# A nanobody against a SpoIIAA-like protein from Halovenus

On this SpoIIAA-like protein from Halovenus, the nanobody covers a helix, a neighboring strand and the loops around them. The surface mixes hydrophobic side chains, charges and exposed backbone.

Target sequence: MSLDELPFEITHKIKHGVLVADDTEWDGDTEYAEIMEEDWTTKARQSNVKGAVTIFGDKIDLGKETQNHFAEYWGPKADKAGIDRLAFVSDGIKARAVGANIDTAETTVEIFNDVDEAIEWARPE

Starting nanobody: QVQLVESGGRLVQTGGSLRLSCAASGDTFSDYDMGWFRQAPGKEREFVAAISSNKDETYYADSVAGRFTISRDNAKNTVALQMNSLKPEDTAIYYCAAILYTSSIARWQYWGQGTQVTVSS

Structure prediction before any mutation:
Amino acid sequence: MSLDELPFEITHKIKHGVLVADDTEWDGDTEYAEIMEEDWTTKARQSNVKGAVTIFGDKIDLGKETQNHFAEYWGPKADKAGIDRLAFVSDGIKARAVGANIDTAETTVEIFNDVDEAIEWARPE
Amino acid sequence: QVQLVESGGRLVQTGGSLRLSCAASGDTFSDYDMGWFRQAPGKEREFVAAISSNKDETYYADSVAGRFTISRDNAKNTVALQMNSLKPEDTAIYYCAAILYTSSIARWQYWGQGTQVTVSS
């Protein structure tokens, strides 16, 4: 199971201790979420990774099903992977609207409308 | 500092309509994105609608899309939520919120005290 098997392009890259997930081509369909989560988790568990950023594009529906999936699967995985800071990035007024309450015991979660500021926030120290 | 005061919440029948208003004071209103949130008893506060400072963009939660309309009047420093086709599950305390349009982090800065909306069958 790899990202190359998806019908859309996803990248998960580590930059300066931050796992940057470019999910801008994903439309929020949870059918593929397990493939995306496995790749993300493998990279997030690396000892030099303490922050993570997930970037959403215009195709994503930020509805309740997508938010529930974040809370059930990705939030707990971030905790377990040792992620201290998890940022979500969405463009325009949509970023104001995502009240992603991914409750985790160990991970601080914030939402941004700027990728570079999210990455800087997610870096340790 | 921004002060926000909601009004218009009341008891209404299923299928009815209601208009909420939020008056803002204390800073330049046109510098803020505005939003409505709601909280039902025993539930977390949830997003309802947002409108950009220049009024060009709006966004709605799926549960209210097509039924609710957010609008703002920058000359009167007000934001409104027109609520049509109301359902019992719309029963909640409704909060007005504000955030500087230049803020990169989506942590809403100012909140009103809330207004109760009750939808009966």

The structures here are computed rather than measured, so read every effect on binding as a prediction. Numbering is sequential along each chain, with no antibody scheme.

At the start, CDR1 and CDR2 meet the target helix at I93, K94, R96 and A97, while CDR3 reaches target R96 and follows the strand from E110 to F112. Each mutant is built on, and compared with, the baseline, meaning the best design so far.

## The helix face and the strand edge

Problem: What does S52W do in CDR2?

Solution: Predicted affinity rises. Serine only grazes target I93, whereas tryptophan lies against I93, R96 and A97, plausibly burying more of the helix. The binder also shifts: its E44 gains a salt bridge to target K64, while its D33 and A50 leave target I93. S52W enters the baseline.

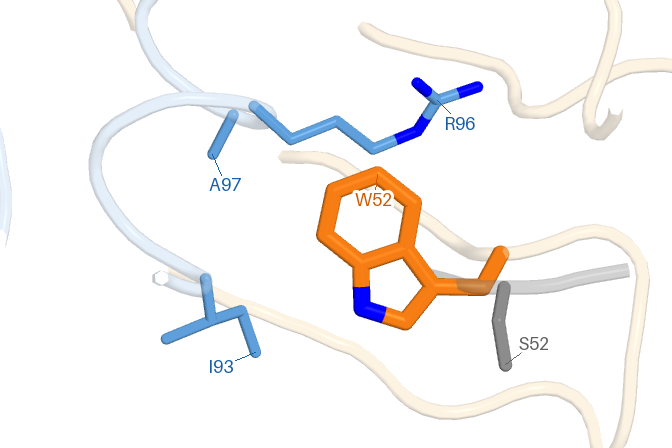
S52W, with the old side chain in gray, the new one in orange, and target I93, R96 and A97 in blue. These views use one predicted model apiece and draw its polar contacts as dashes; the text counts only contacts that most of the models share.

Problem: How does Y101P/I105F/A106L fare in CDR3?

Solution: This mutant is far less likely to bind, by the model. In the baseline, the Y101 backbone hydrogen-bonds to target R96, I105 rests on target E110 and F112, and A106 pairs its backbone with target A100 and I111. The mutant cannot be placed reliably, so the cause is unresolved. The baseline stays.

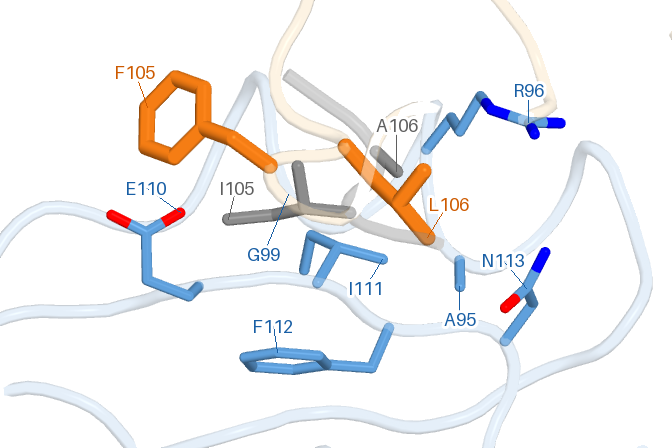
A106L and I105F near target A95, R96 and E110 to N113.

Problem: What follows from Y101A/A106L in the same loop?

Solution: A stronger binder is expected, and both replacements are kept. L106 retains alanine's backbone pairing and extends its packing from target I111 to A95, F112 and N113. A101 gives up the bond to target R96. Fuller packing may outweigh that loss, though neither replacement is tested alone. Since leucine is tolerated here, Y101P or I105F probably contributes to the previous failure.

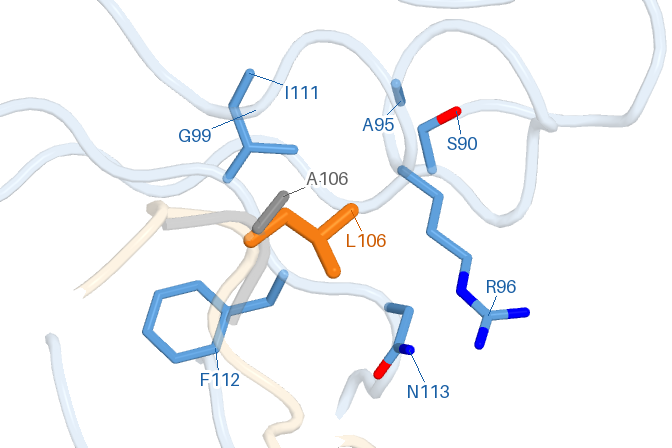
A106L among target A95, R96, I111, F112 and N113.

Problem: What happens when I105R adds a positive charge to CDR3?

Solution: Predicted affinity falls sharply, so the baseline keeps isoleucine, which lies on target E110 and F112. Arginine might seem a natural partner for that glutamate, but no dependable pose emerges, and the contacts do not explain the drop.

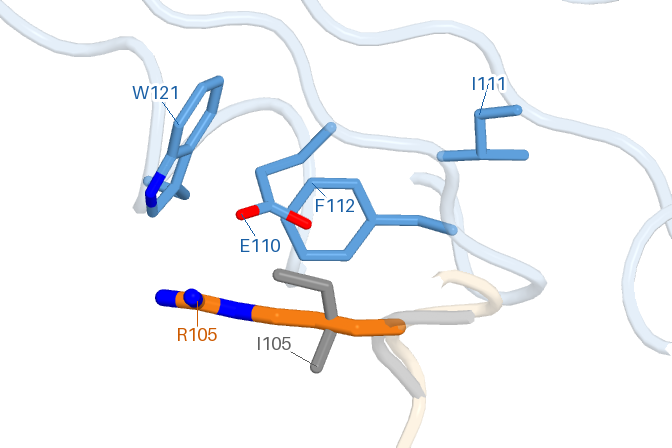
I105R beside target E110, I111, F112 and W121.

Problem: How does the CDR2 reversion W52S compare?

Solution: It is expected to be a much weaker binder, and W52 stays. Without the ring against target I93, R96 and A97, the model finds no convincing placement. This baseline appears to depend on that packing.

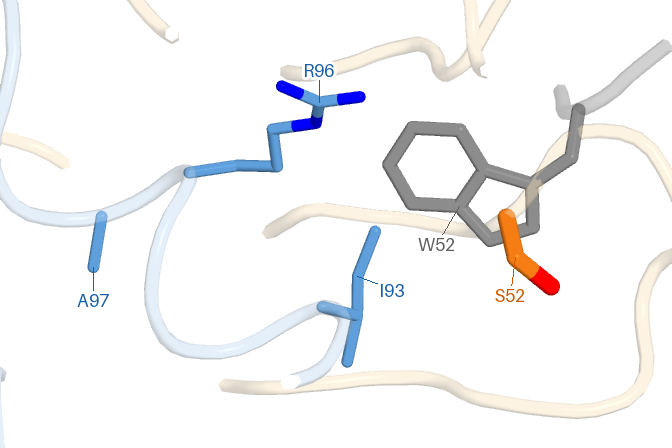
W52S facing target I93, R96 and A97.

Problem: What about W52S/I105P/L106F, spanning CDR2 and CDR3?

Solution: The combination is predicted to destabilize the complex greatly and is dropped. In a shifted pose, S52 just brushes target I93, and P105 hardly reaches target R96 and E110. F106 packs along target G99 and V109 to I111 but lacks leucine's backbone bonds. Proline, rigid and without an amide hydrogen, may disturb the pairing, although its effect is not isolated.

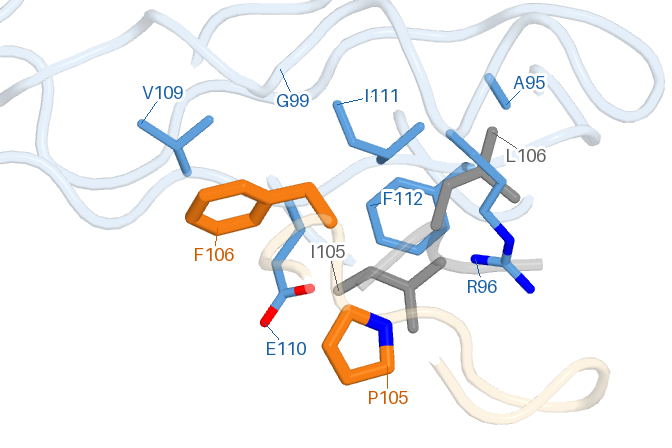
L106F and I105P near target R96, G99 and V109 to F112.

## The flanks of the helix and strand

Problem: What comes of removing a CDR3 side chain with S104G?

Solution: Binding becomes much less likely, by the model, and serine remains. Glycine preserves the backbone pairing with target N113 and trades packing against target E117 for a backbone hydrogen bond. So small a change hardly explains the outcome, though added loop flexibility may contribute.

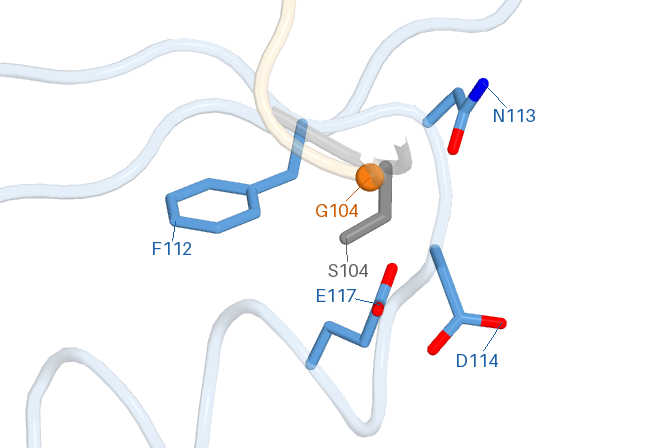
S104G next to target F112, N113, D114 and E117.

Problem: How does the design respond to Y59L in CDR2?

Solution: Predicted affinity falls steeply, leaving the baseline as it is. Tyrosine sits against target I93 and A97, and the leucine mutant has no reliable pose. A shorter, branched side chain may be unable to cover the helix as tyrosine does.

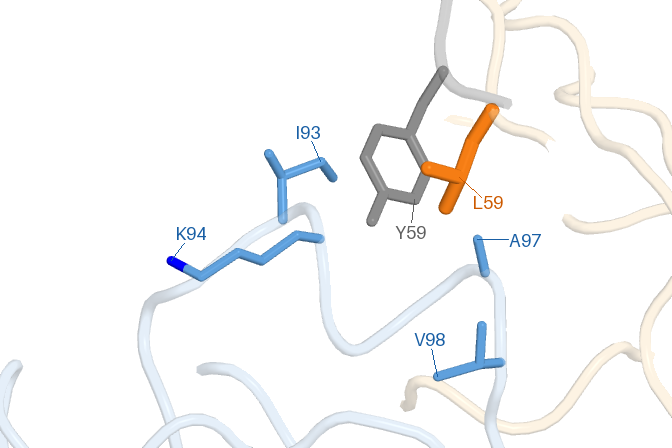
Y59L by target I93, K94, A97 and V98.

Problem: What is the effect of S103I/S104K/I105Y in CDR3?

Solution: A far weaker binder is expected, and none of the three is kept. Baseline S103 scarcely meets target N113, but S104 pairs with that residue's backbone and I105 covers target E110 and F112. Three larger side chains may crowd this stretch, though there is no trustworthy pose to confirm it.

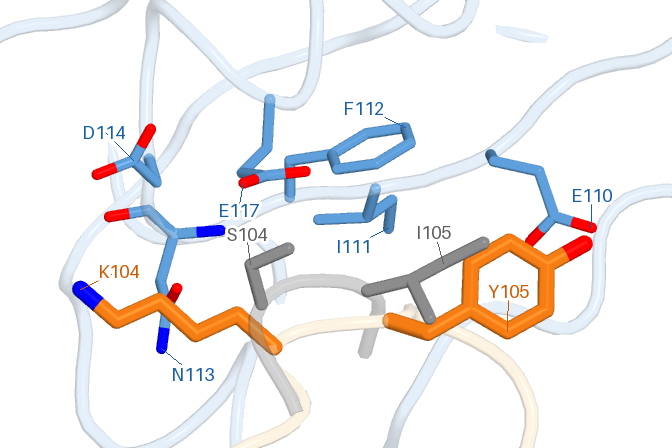
S104K and I105Y laid onto the baseline pose, with target E110 to D114 and E117.

Problem: Where does S104A/I105Y/R107I, also in CDR3, lead?

Solution: The model makes it far less likely to bind, so the baseline holds. The replacements remove the S104 hydroxyl, enlarge position 105 and take away the charge behind R107's salt bridge to target E110. That last loss could be costly, but with no settled pose the blame cannot be divided.

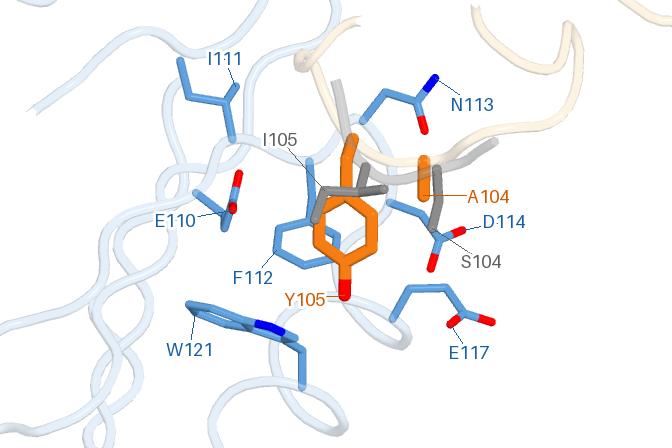
I105Y and S104A laid onto the baseline pose, with target E110, F112, N113 and E117.

## The loops around target I93 and R96

Problem: What does W52S/I99G/I105R do across CDR2 and CDR3?

Solution: Predicted affinity rises, and all three enter the baseline. I99 has no consistent target contact, whereas the G99 backbone hydrogen-bonds to target R96. R105 lies on target E110 and F112 as isoleucine did, without a salt bridge. S52 surrenders the tryptophan's packing, but the binder shifts, bringing D33 against target I93 and R96, and framework F37 against target A100.

W52S and I105R are each very unfavorable alone, so context matters. Glycine may let CDR3 settle into an arrangement that accommodates them, though I99G is not tested by itself.

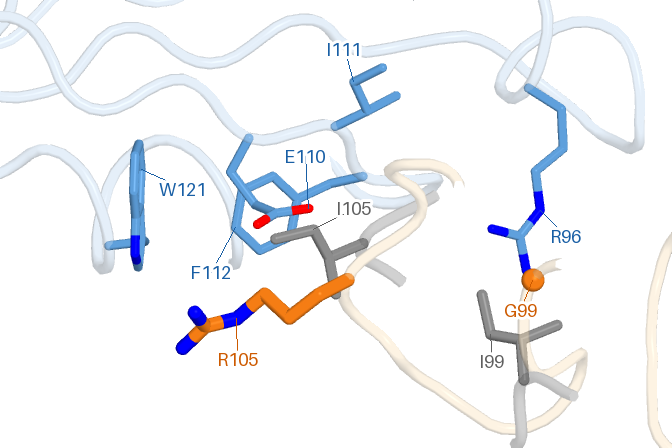
I105R and I99G with target R96, E110, I111 and F112.

Problem: How does E57T/R105L/L106Y fare in the same two loops?

Solution: It is predicted to destabilize the complex severely and is set aside. T57 loses glutamate's hydrogen bond to the target I93 backbone and most of its packing there. L105 still covers target E110 and F112. Y106 gains a hydrogen bond to target N113, but both it and R107 lose backbone bonds to target E110. Losses in either loop could be responsible.

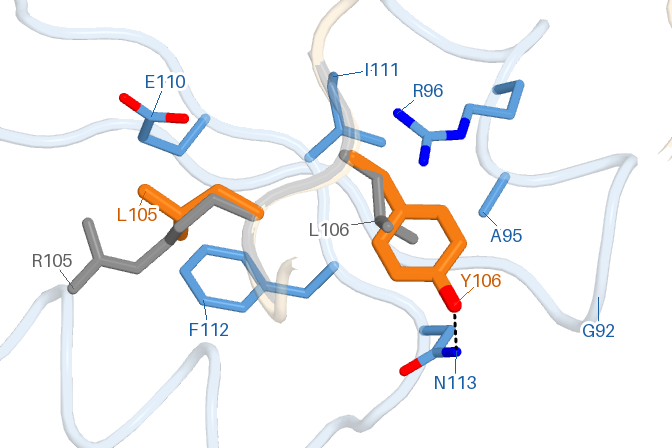
L106Y and R105L near target A95, R96 and E110 to N113.

Problem: What happens when L100Q makes a CDR3 side chain polar?

Solution: Predicted affinity is essentially unchanged, and the baseline keeps leucine. Both residues bond to target R96 through their backbone, which suggests that the side chain matters little.

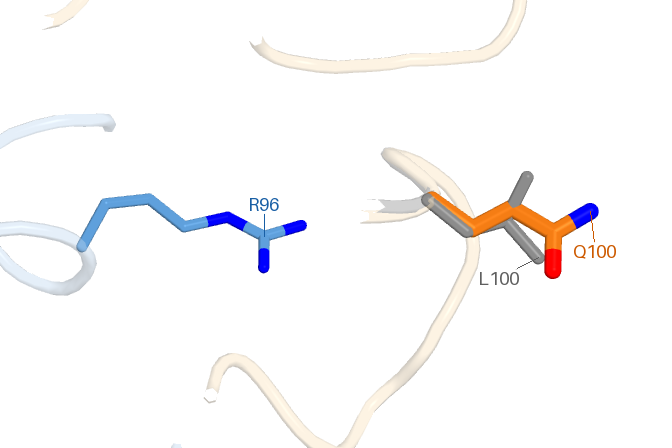
L100Q beside target R96.

Problem: What results from E57V/Y59W in CDR2?

Solution: The mutant is expected to bind much more weakly and is not kept. V57 still touches target I93 but cannot hydrogen-bond to it through its side chain. Y59 bonds to the target I60 backbone and contacts L62, K94 and A97, while W59 meets only target I93 and K94. Hydrophobic contact seems a poor substitute for these polar bonds, though the two effects are not separated.

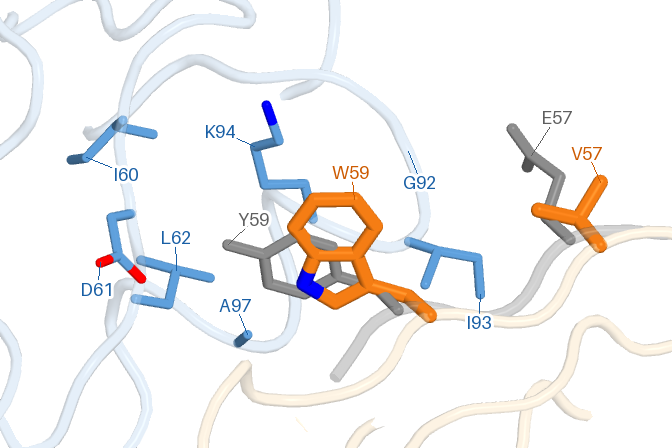
Y59W and E57V near target I60, L62, I93, K94 and A97.

Problem: How does L100I, which moves a side-chain branch in CDR3, compare?

Solution: It is about as likely to bind, by the model, and the baseline stands. The backbone bond from position 100 to target R96 persists. Elsewhere, G99 loses its bond to that arginine, and framework E46 exchanges packing for a salt bridge with target K64.

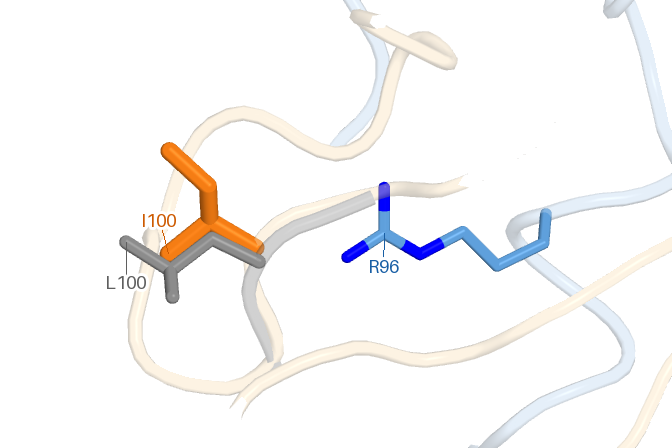
L100I beside target R96.

Problem: What does D33M/L106Q do in CDR1 and CDR3?

Solution: Predicted affinity falls a long way, and neither replacement is kept. Methionine cannot reproduce D33's salt bridge to target R96, and glutamine puts a polar amide where L106 nestles against target I111 and F112. Either could matter, but the model offers no reliable pose to tell.

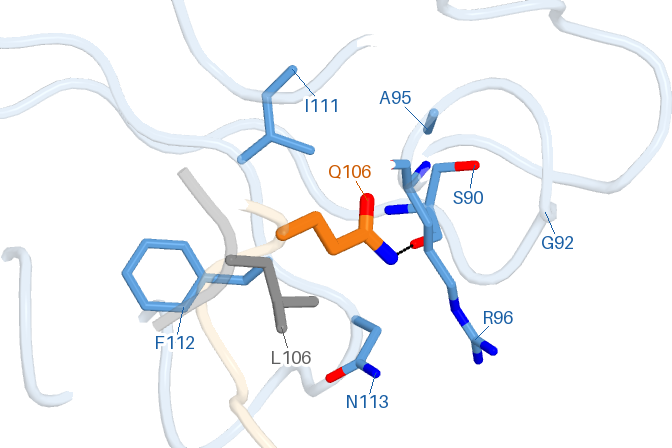
L106Q among target A95, R96, I111, F112 and N113.

## The whole interface

The best design overall is the baseline established by W52S/I99G/I105R. It differs from the start by I99G/Y101A/I105R/A106L, with position 52 back to serine. Its interface is modeled with confidence, and its predicted affinity is far above the start's.

Final nanobody: QVQLVESGGRLVQTGGSLRLSCAASGDTFSDYDMGWFRQAPGKEREFVAAISSNKDETYYADSVAGRFTISRDNAKNTVALQMNSLKPEDTAIYYCAAGLATSSRLRWQYWGQGTQVTVSS

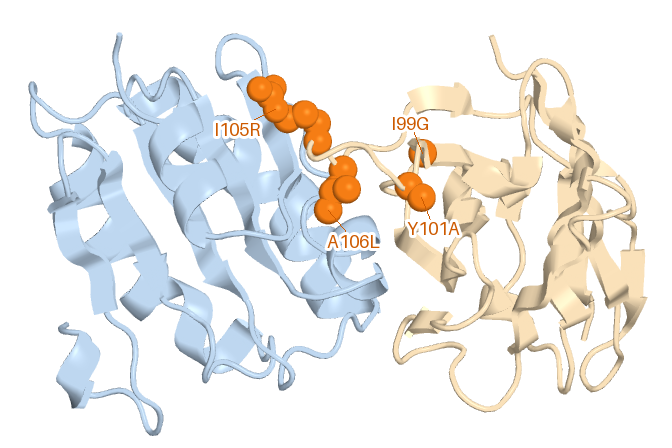
The final complex, with the target in pale blue, the binder in pale orange and the side chains that differ from the start as orange spheres.

## What this target wants

The predictions favor a binder that surrounds target R96, with an acidic D33, W108 alongside, and CDR3 backbone hydrogen bonds. Along the target strand, they favor backbone pairing with I111, leucine at binder position 106, serine at 104 and a retained R107. Position 105 needs to lie over target E110 and F112. Isoleucine suits the designs with W52, while arginine is favored only together with G99 and S52.

On the target helix, the preferred CDR2 residues combine packing with hydrogen bonds to backbone, as E57 and Y59 do. Position 100 is permissive, accepting leucine, isoleucine or glutamine.

The predictions disfavor glycine at 104 and leucine at 59. They also disfavor combinations that put proline in CDR3, place aromatic rings at 105 or 106, or remove the acids at 33 or 57, although those replacements are seen only alongside others.